The surface in question belongs to a LuxR family transcriptional regulator, possibly a single domain of it. It takes in a lysine-rich loop near the start of the chain, a helical stretch mixing polar and hydrophobic side chains, and a neighboring strand. The binder is a nanobody (VHH).

Target sequence: MNRRKELQEQYKEIKIEAGIYEVRNLPEQKVWVTSTPNLRTINGSLFSLEMGSFIHRELQADWTRLGKDQFEVNILEVLKPLENPYERIKDKLQDKEEEWIERFRSEGMNLYLPLQKNTSV

Starting nanobody: QLQLQESGPGLVKPSETLSLTCTVSGGAVDDYRYINGWIRQPPGKGLEWIGHIFYFGAKLYEPSLENRVTISVDTSKNQFSLKLSSVTAADTAVYYCARDPNNGLIDHRGQGTLVTVSS

Computed backbone of the complex, before any changes:
């Protein structure tokens, strides 16, 4: 196996980080807390917000009205690799997201509603 | 065509700071579709992730390196950089700058530059 092919195979082993992040509306002191199995996708989410096509419609409306400079984006937690063989990353992400939401709520923060899995009603 | 090129000293003394720069050509360093980062390959070992920086400025580092590593971006020069402080012989490696689309696959990387930590 040549060195280029060997390096490409090793790249597949580079860690994908799951985690919890926030999008914070500074003027209105309102925070959206969410989780992702891949923190690398945050850039794509921010692009959707800039293009007016983000799935979270209330956040999108505020982003469009106030402009990107009025928001902060922060990574709140990077999840460790699962140690329990019976635990799914999806379930752990949901648990951690709820923990962060409750933490902010207990601190009196104004929160955007979490995304619902079923967006049609 | 998009190209990444590493530059910096190839020899660093123990306890000093390793400093590398990645110059991006054929594309913008602050392209939101991509994440910029650094990986390395110590002699006879596999690739090790060092860290990356997001479009919005957040940085993620390998936990074992977190207290010694800094990644930064200079949009005016279309570059991003790596600083690794307090180096030892264990930090001897070929260092690569890399660009990763938001799908977790490295799309582009530089040719690599050997950095040797030696007195």

All structures and outcomes here are computed, and none has been tested in the laboratory. Residues are numbered sequentially along each chain, not by an antibody scheme. Each mutant is made from the working design, the best so far, and compared with it.

## Mutant 1

Q: The starting nanobody has no reliable placement on the target, so its contacts are unknown. What does D100G in CDR3 do?

A: Computed binding goes down. The placement remains uncertain, leaving no contacts to explain why, and D100 stays.

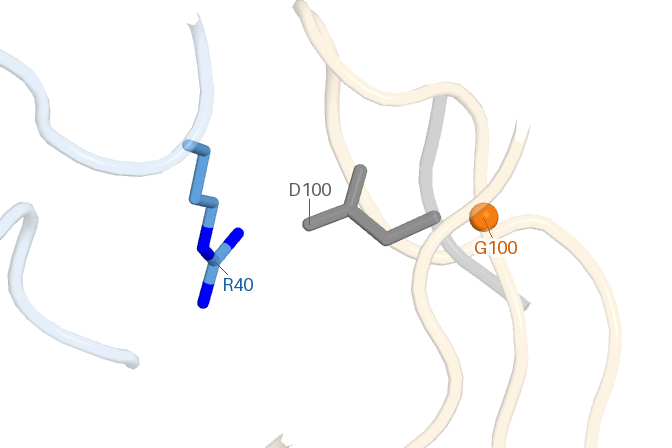
D100G near target R40, with the old side chain gray, the new one orange and target residues blue. Throughout, dashed lines are the polar contacts of just the one model drawn; the text counts only contacts that most of the models share.

## Mutant 2

Q: Still without defined contacts, what comes of combining I35T in CDR1, F56W in CDR2 and N102D in CDR3?

A: The modelled interface improves, and this becomes the working design. Binder W56 rests against target I42, L46, V73 and I75 and hydrogen bonds to N43. Binder D102 lies against target R40 and makes a backbone hydrogen bond to N38, while binder T35 grazes target R40 and N43. A larger ring may suit the hydrophobic patch, and an acid the arginine, but this mutant cannot apportion the credit.

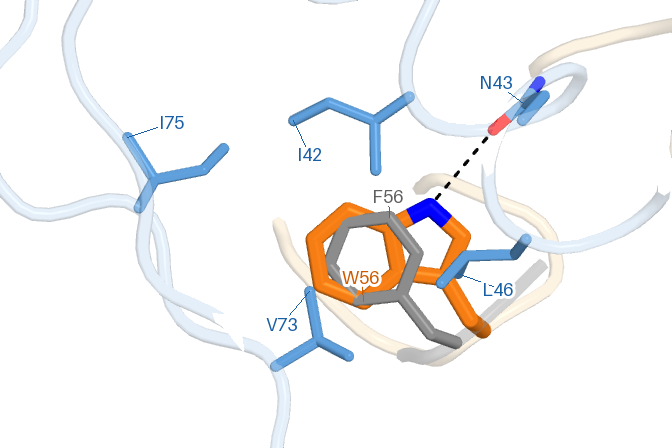
F56W among target I42, N43, L46, V73 and I75.

## Mutant 3

Q: Binder Y32 contacts target N43 and F47, binder Y55 meets N43 too, and binder D102 meets target N38 and R40. How do Y32F, Y55F and D102N fare together?

A: They are strongly disfavored by the calculation, which no longer places the nanobody reliably. Two hydroxyls and a charge vanish at once, and any could matter.

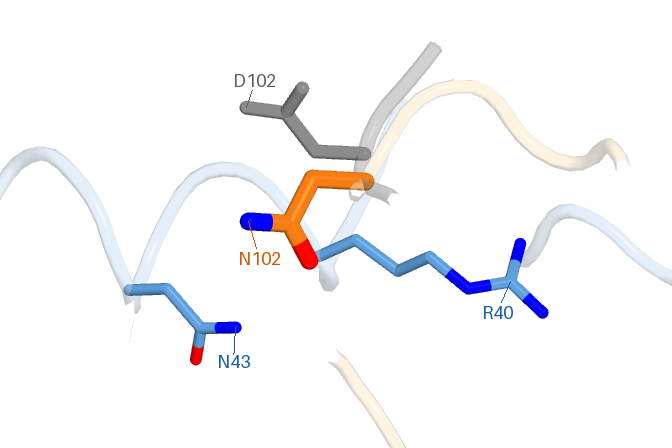
D102N overlaid on the earlier pose, near target R40 and N43.

## Mutant 4

Q: What about Y32W, G104V and L105M? The tyrosine touches target N43 and F47, the glycine brushes target K12 and I16, and the leucine has no consistent partner.

A: This mutant is predicted to bind far worse, and its position is unresolved. Added bulk at binder position 32 or 104 is a possible cause.

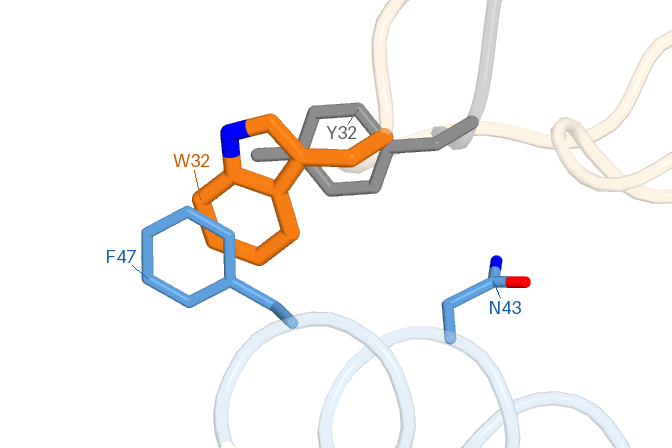
Y32W beside target N43 and F47.

## Mutant 5

Q: Binder G104 only skims target K12 and I16. What does G104R do alone?

A: Computed binding falls sharply, with no dependable pose. Since the valine mutant also lost, this CDR3 position may need glycine's small size or backbone freedom.

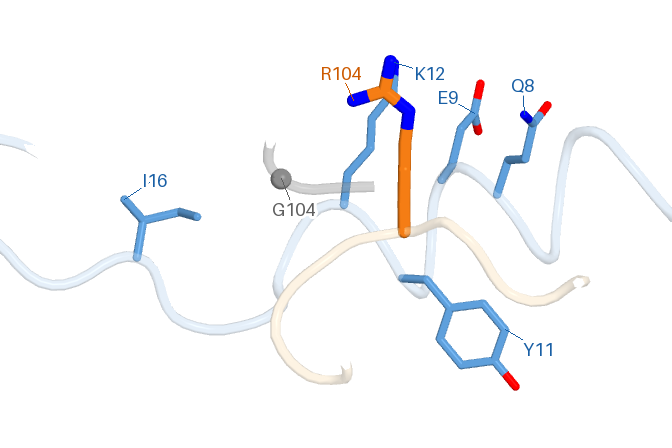
G104R overlaid on the earlier pose, near target Y11, K12 and I16.

## Mutant 6

Q: Binder W56 covers target I42, L46, V73 and I75 and hydrogen bonds to N43. What follows from the reversion W56F?

A: The modelled interface deteriorates badly and loses its defined arrangement. This isolates the tryptophan as important, probably because phenylalanine covers less surface and has no ring NH to donate a hydrogen bond.

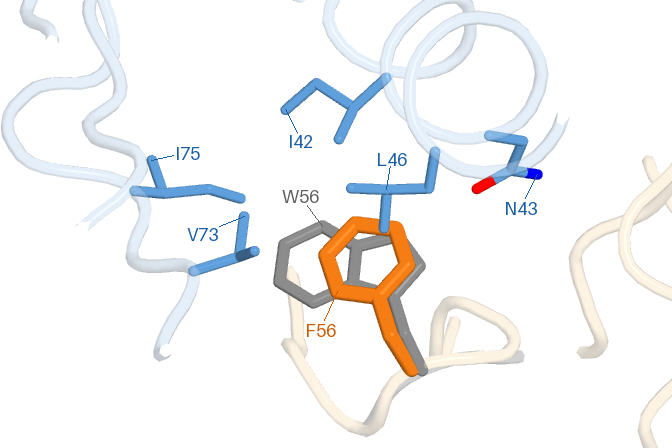
W56F overlaid on the earlier pose, among target I42, N43, L46, V73 and I75.

## Mutant 7

Q: Binder W56 sits on the hydrophobic patch, while D100 forms a salt bridge with target R40 and binder D102 lies against that arginine. What if W56F, D100E and D102N come together?

A: The mutant is inferior by the score and cannot be placed with confidence. The drop is milder than for W56F alone, which the contacts do not explain.

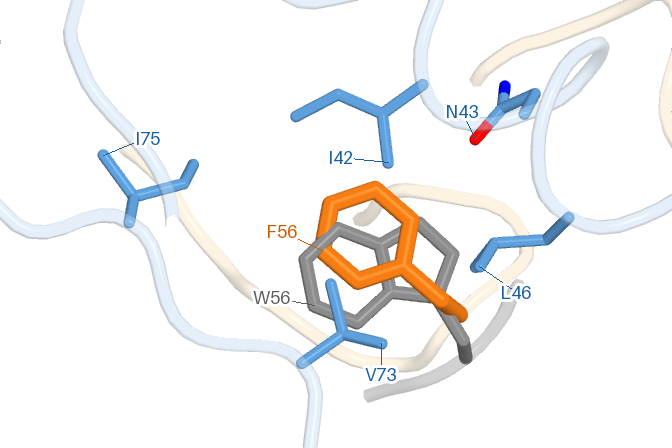
W56F with target I42, N43, L46, V73 and I75.

## Mutant 8

Q: In the binder's CDR2, F54 presses against target L39, R40 and I75. What is the effect of F54L?

A: Predicted binding is much worse, and no clear pose emerges. Leucine is still hydrophobic, so the ring's breadth and flat face probably matter here.

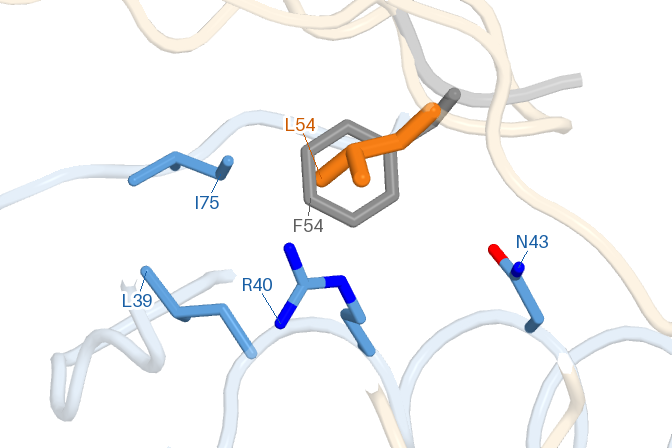
F54L overlaid on the earlier pose, near target L39, R40, N43 and I75.

## Mutant 9

Q: How does the calculation treat Y55F, W56F and D100E? The old residues meet target N43, the hydrophobic patch and target R40, respectively.

A: It strongly disfavors them and finds no trustworthy placement. W56F alone causes a similar loss, so little can be concluded about its companions.

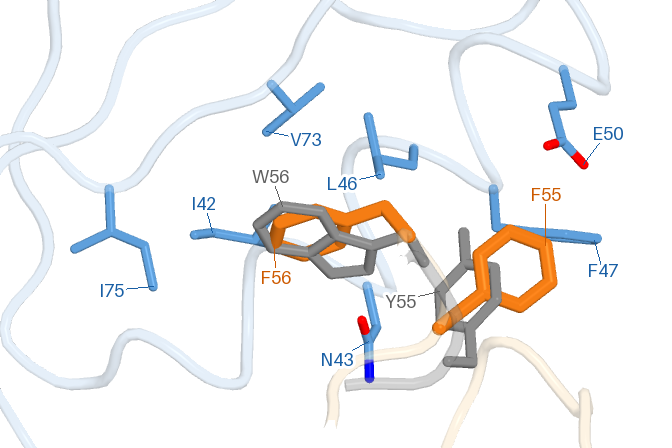
W56F and Y55F near target I42, N43, L46, F47 and I75.

## Mutant 10

Q: Binder Y32, in CDR1, leans on target F47 and makes a backbone hydrogen bond to N43. What happens with Y32L?

A: Computed binding drops steeply, and the pose becomes uncertain. Leucine retains the backbone groups, which suggests that the missing piece is ring-to-ring packing against target F47.

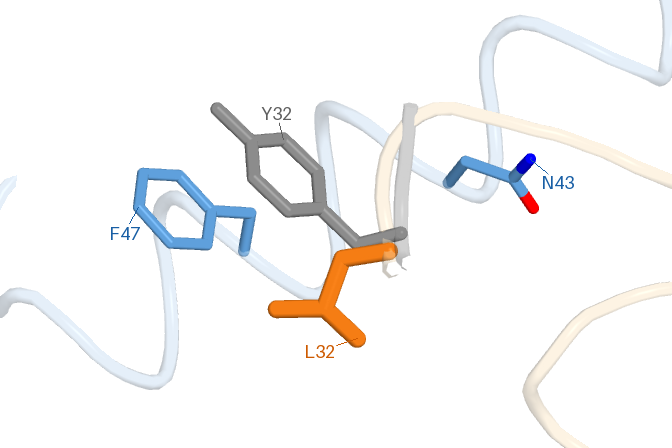
Y32L overlaid on the earlier pose, beside target N43 and F47.

## Mutant 11

Q: W56L, D100E and D102N alter the ring on the hydrophobic patch and both acids at target R40. What results?

A: The mutant is predicted to bind worse, with no settled contacts. Leucine lacks tryptophan's area and hydrogen bond donor, a plausible cause that is not tested separately.

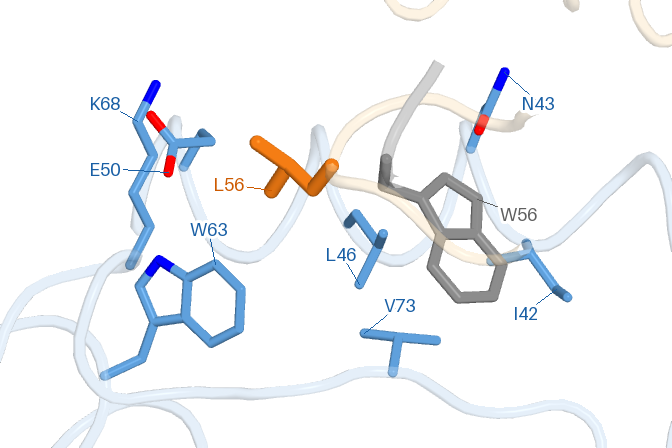
W56L near target I42, N43, L46 and V73.

## Mutant 12

Q: What do Y32V, Y55R and I106Q do? Both tyrosines touch target N43, the first also touches F47, and the isoleucine rests on target Y11 and I14.

A: By the score, the result is far inferior, and its placement is doubtful. Three packing side chains change together, so the cost may be shared.

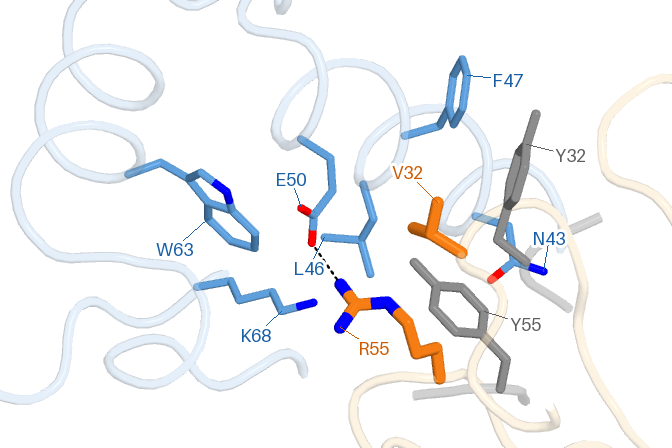
Y32V and Y55R near target N43, L46, F47 and E50.

## Mutant 13

Q: Binder W56 spans target I42, L46, V73 and I75 and bonds to N43. How does W56D compare?

A: The modelled interface deteriorates greatly, leaving no reliable pose. A short, charged side chain is likely a poor cover for this nonpolar surface. Mutant 2 remains the working design.

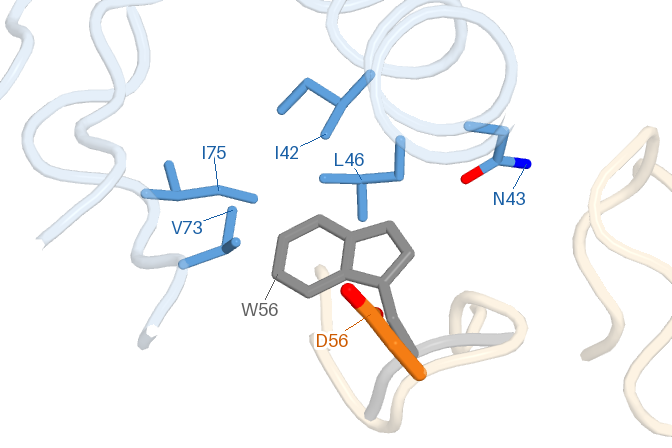
W56D overlaid on the earlier pose, among target I42, N43, L46, V73 and I75.

## Mutant 14

Q: Binder D100 forms a salt bridge with target R40. What does D100E do by itself?

A: Computed binding goes up, and the substitution joins the working design. The salt bridge persists, and glutamate's extra methylene may let it form with less strain. Every earlier mutant carrying D100E also replaced binder W56, which probably masked the benefit.

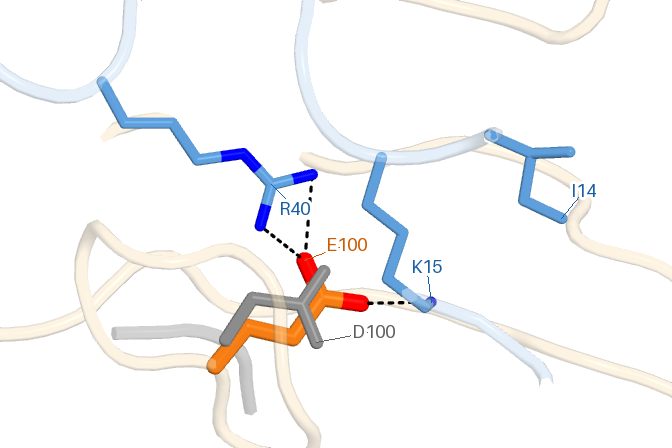
D100E with target I14, K15 and R40.

## Mutant 15

Q: What comes of Y32F, D102E and N103V? The tyrosine contacts target N43 and F47, the aspartate meets target N38 and R40, and the asparagine just reaches target I16.

A: The calculation heavily disfavors the trio. Without a credible pose or separate tests of these substitutions, the cause stays open.

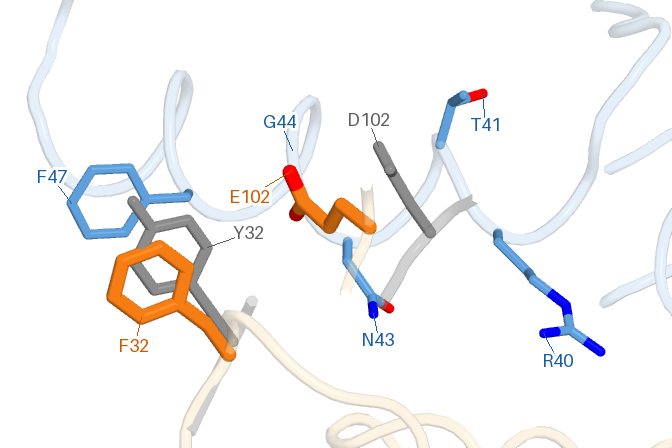
D102E and Y32F overlaid on the earlier pose, near target R40, N43 and F47.

## Mutant 16

Q: Binder N103 makes only glancing contact with target I16. What is the effect of N103E?

A: The mutant is predicted to bind far better and becomes the working design. Binder E103 itself only brushes target I14 and I16. However, binder E100 and P101 now pack against target I14, and binder G104 forms a backbone-to-backbone hydrogen bond with it, while binder L47 loses contact with target Q10. The gain seems indirect, arising from a better seating of CDR3 along the target's loop.

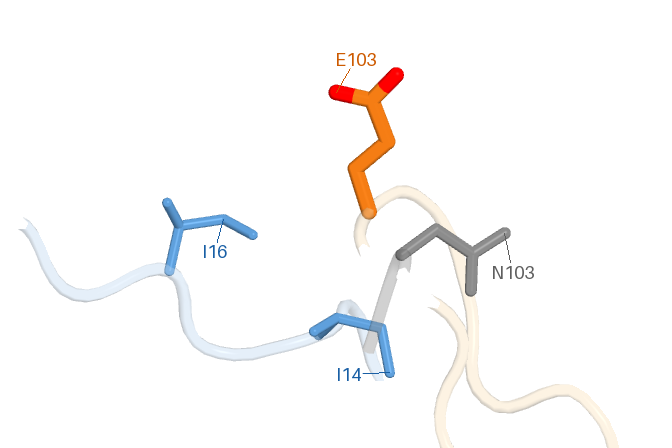
N103E beside target I14 and I16.

## Mutant 17

Q: With binder E103 lightly touching target I14 and I16, what does E103D do?

A: Computed binding goes down sharply. Binder D103 has no lasting contact, and binder E100 trades target I14 for Y11. Binder G104 loses its hydrogen bond to target I14, and binder E62 its salt bridge to target K15. Both asparagine and aspartate trail glutamate, suggesting that length matters and charge alone is insufficient.

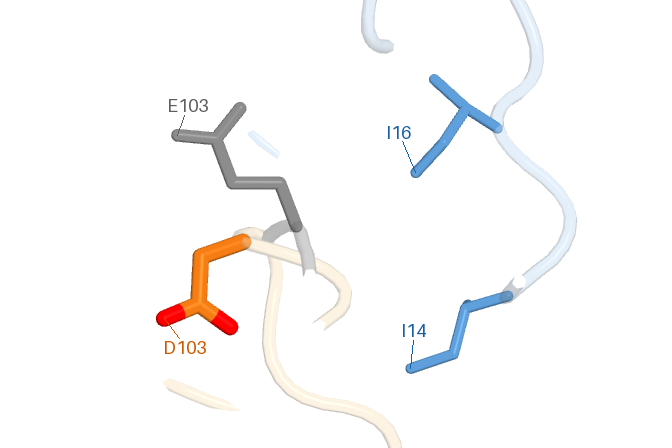
E103D beside target I14 and I16.

## Mutant 18

Q: Binder W56 still contacts target N43 and the hydrophobic patch. How does W56F fare now that CDR3 carries E100 and E103?

A: It is again far inferior by the score, with no secure placement. The gains in CDR3 apparently cannot replace the tryptophan's contribution.

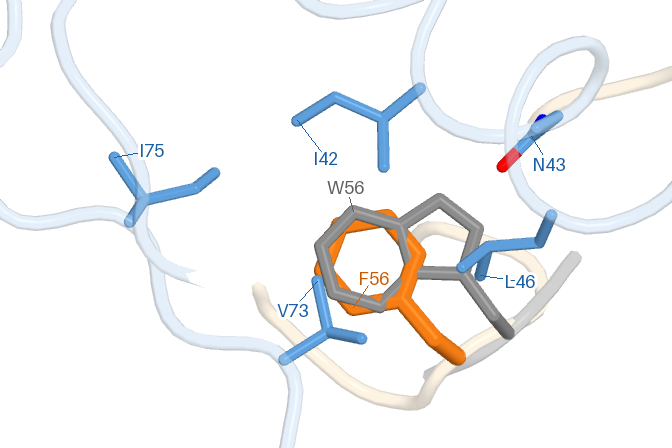
W56F amid target I42, N43, L46, V73 and I75.

## Mutant 19

Q: Binder A58, in CDR2, grazes target I75. What happens with A58W?

A: The modelled interface deteriorates severely, so alanine stays. The pose is no longer well defined, perhaps because there is too little room for tryptophan beside the target's strand.

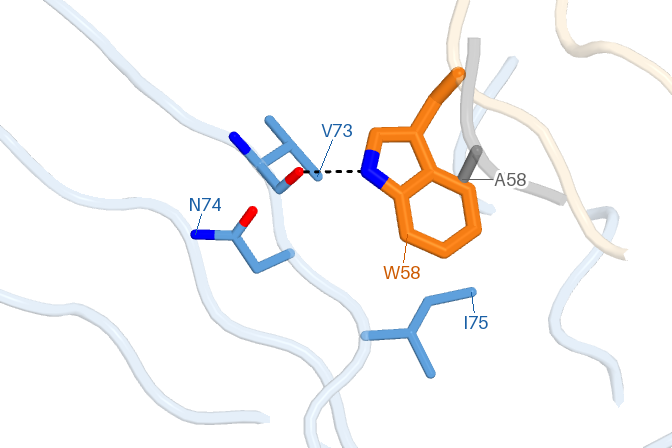
A58W near target V73, N74 and I75.

## What the predictions favor

The best design overall is mutant 16, carrying I35T, F56W, D100E, N102D and N103E. It is predicted to bind far better than the starting nanobody, although confidence in its modelled interface is only moderate.

Final sequence: QLQLQESGPGLVKPSETLSLTCTVSGGAVDDYRYTNGWIRQPPGKGLEWIGHIFYWGAKLYEPSLENRVTISVDTSKNQFSLKLSSVTAADTAVYYCAREPDEGLIDHRGQGTLVTVSS

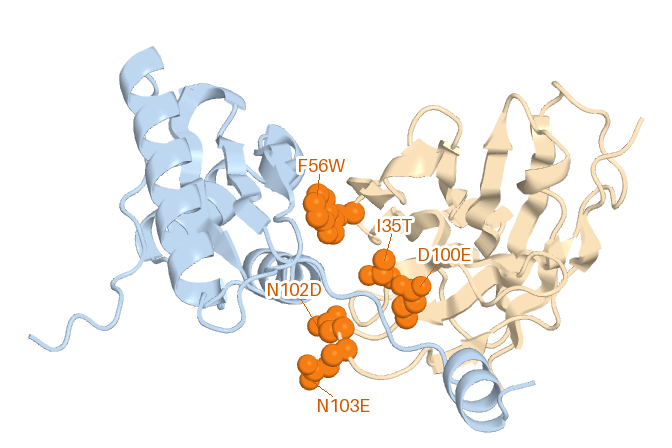
The whole final complex, with the target pale blue, the binder pale orange and side chains that differ from the start as orange spheres.

Against the target's helix and strand, the predictions favor aromatic binder residues: tryptophan at 56 over target I42, L46, V73 and I75, phenylalanine at 54 against target L39, R40 and I75, and tyrosine at 32 on target F47. Target N43 takes hydrogen bonds from binder Y32, Y34, T35 and W56.

Around target R40, they favor a salt bridge from glutamate at binder position 100. Binder D102 lies alongside, though neither it nor T35 is tested alone. Along the target's K12 to I16 loop, they favor glutamate at binder position 103 and glycine at 104, with CDR3 pairing backbone to backbone with target K12 and I14.

The binder substitutions to avoid, by these predictions, are smaller side chains at 56, leucine in place of the rings at 32 and 54, shorter residues at 100 and 103, and bulk at 58 or 104.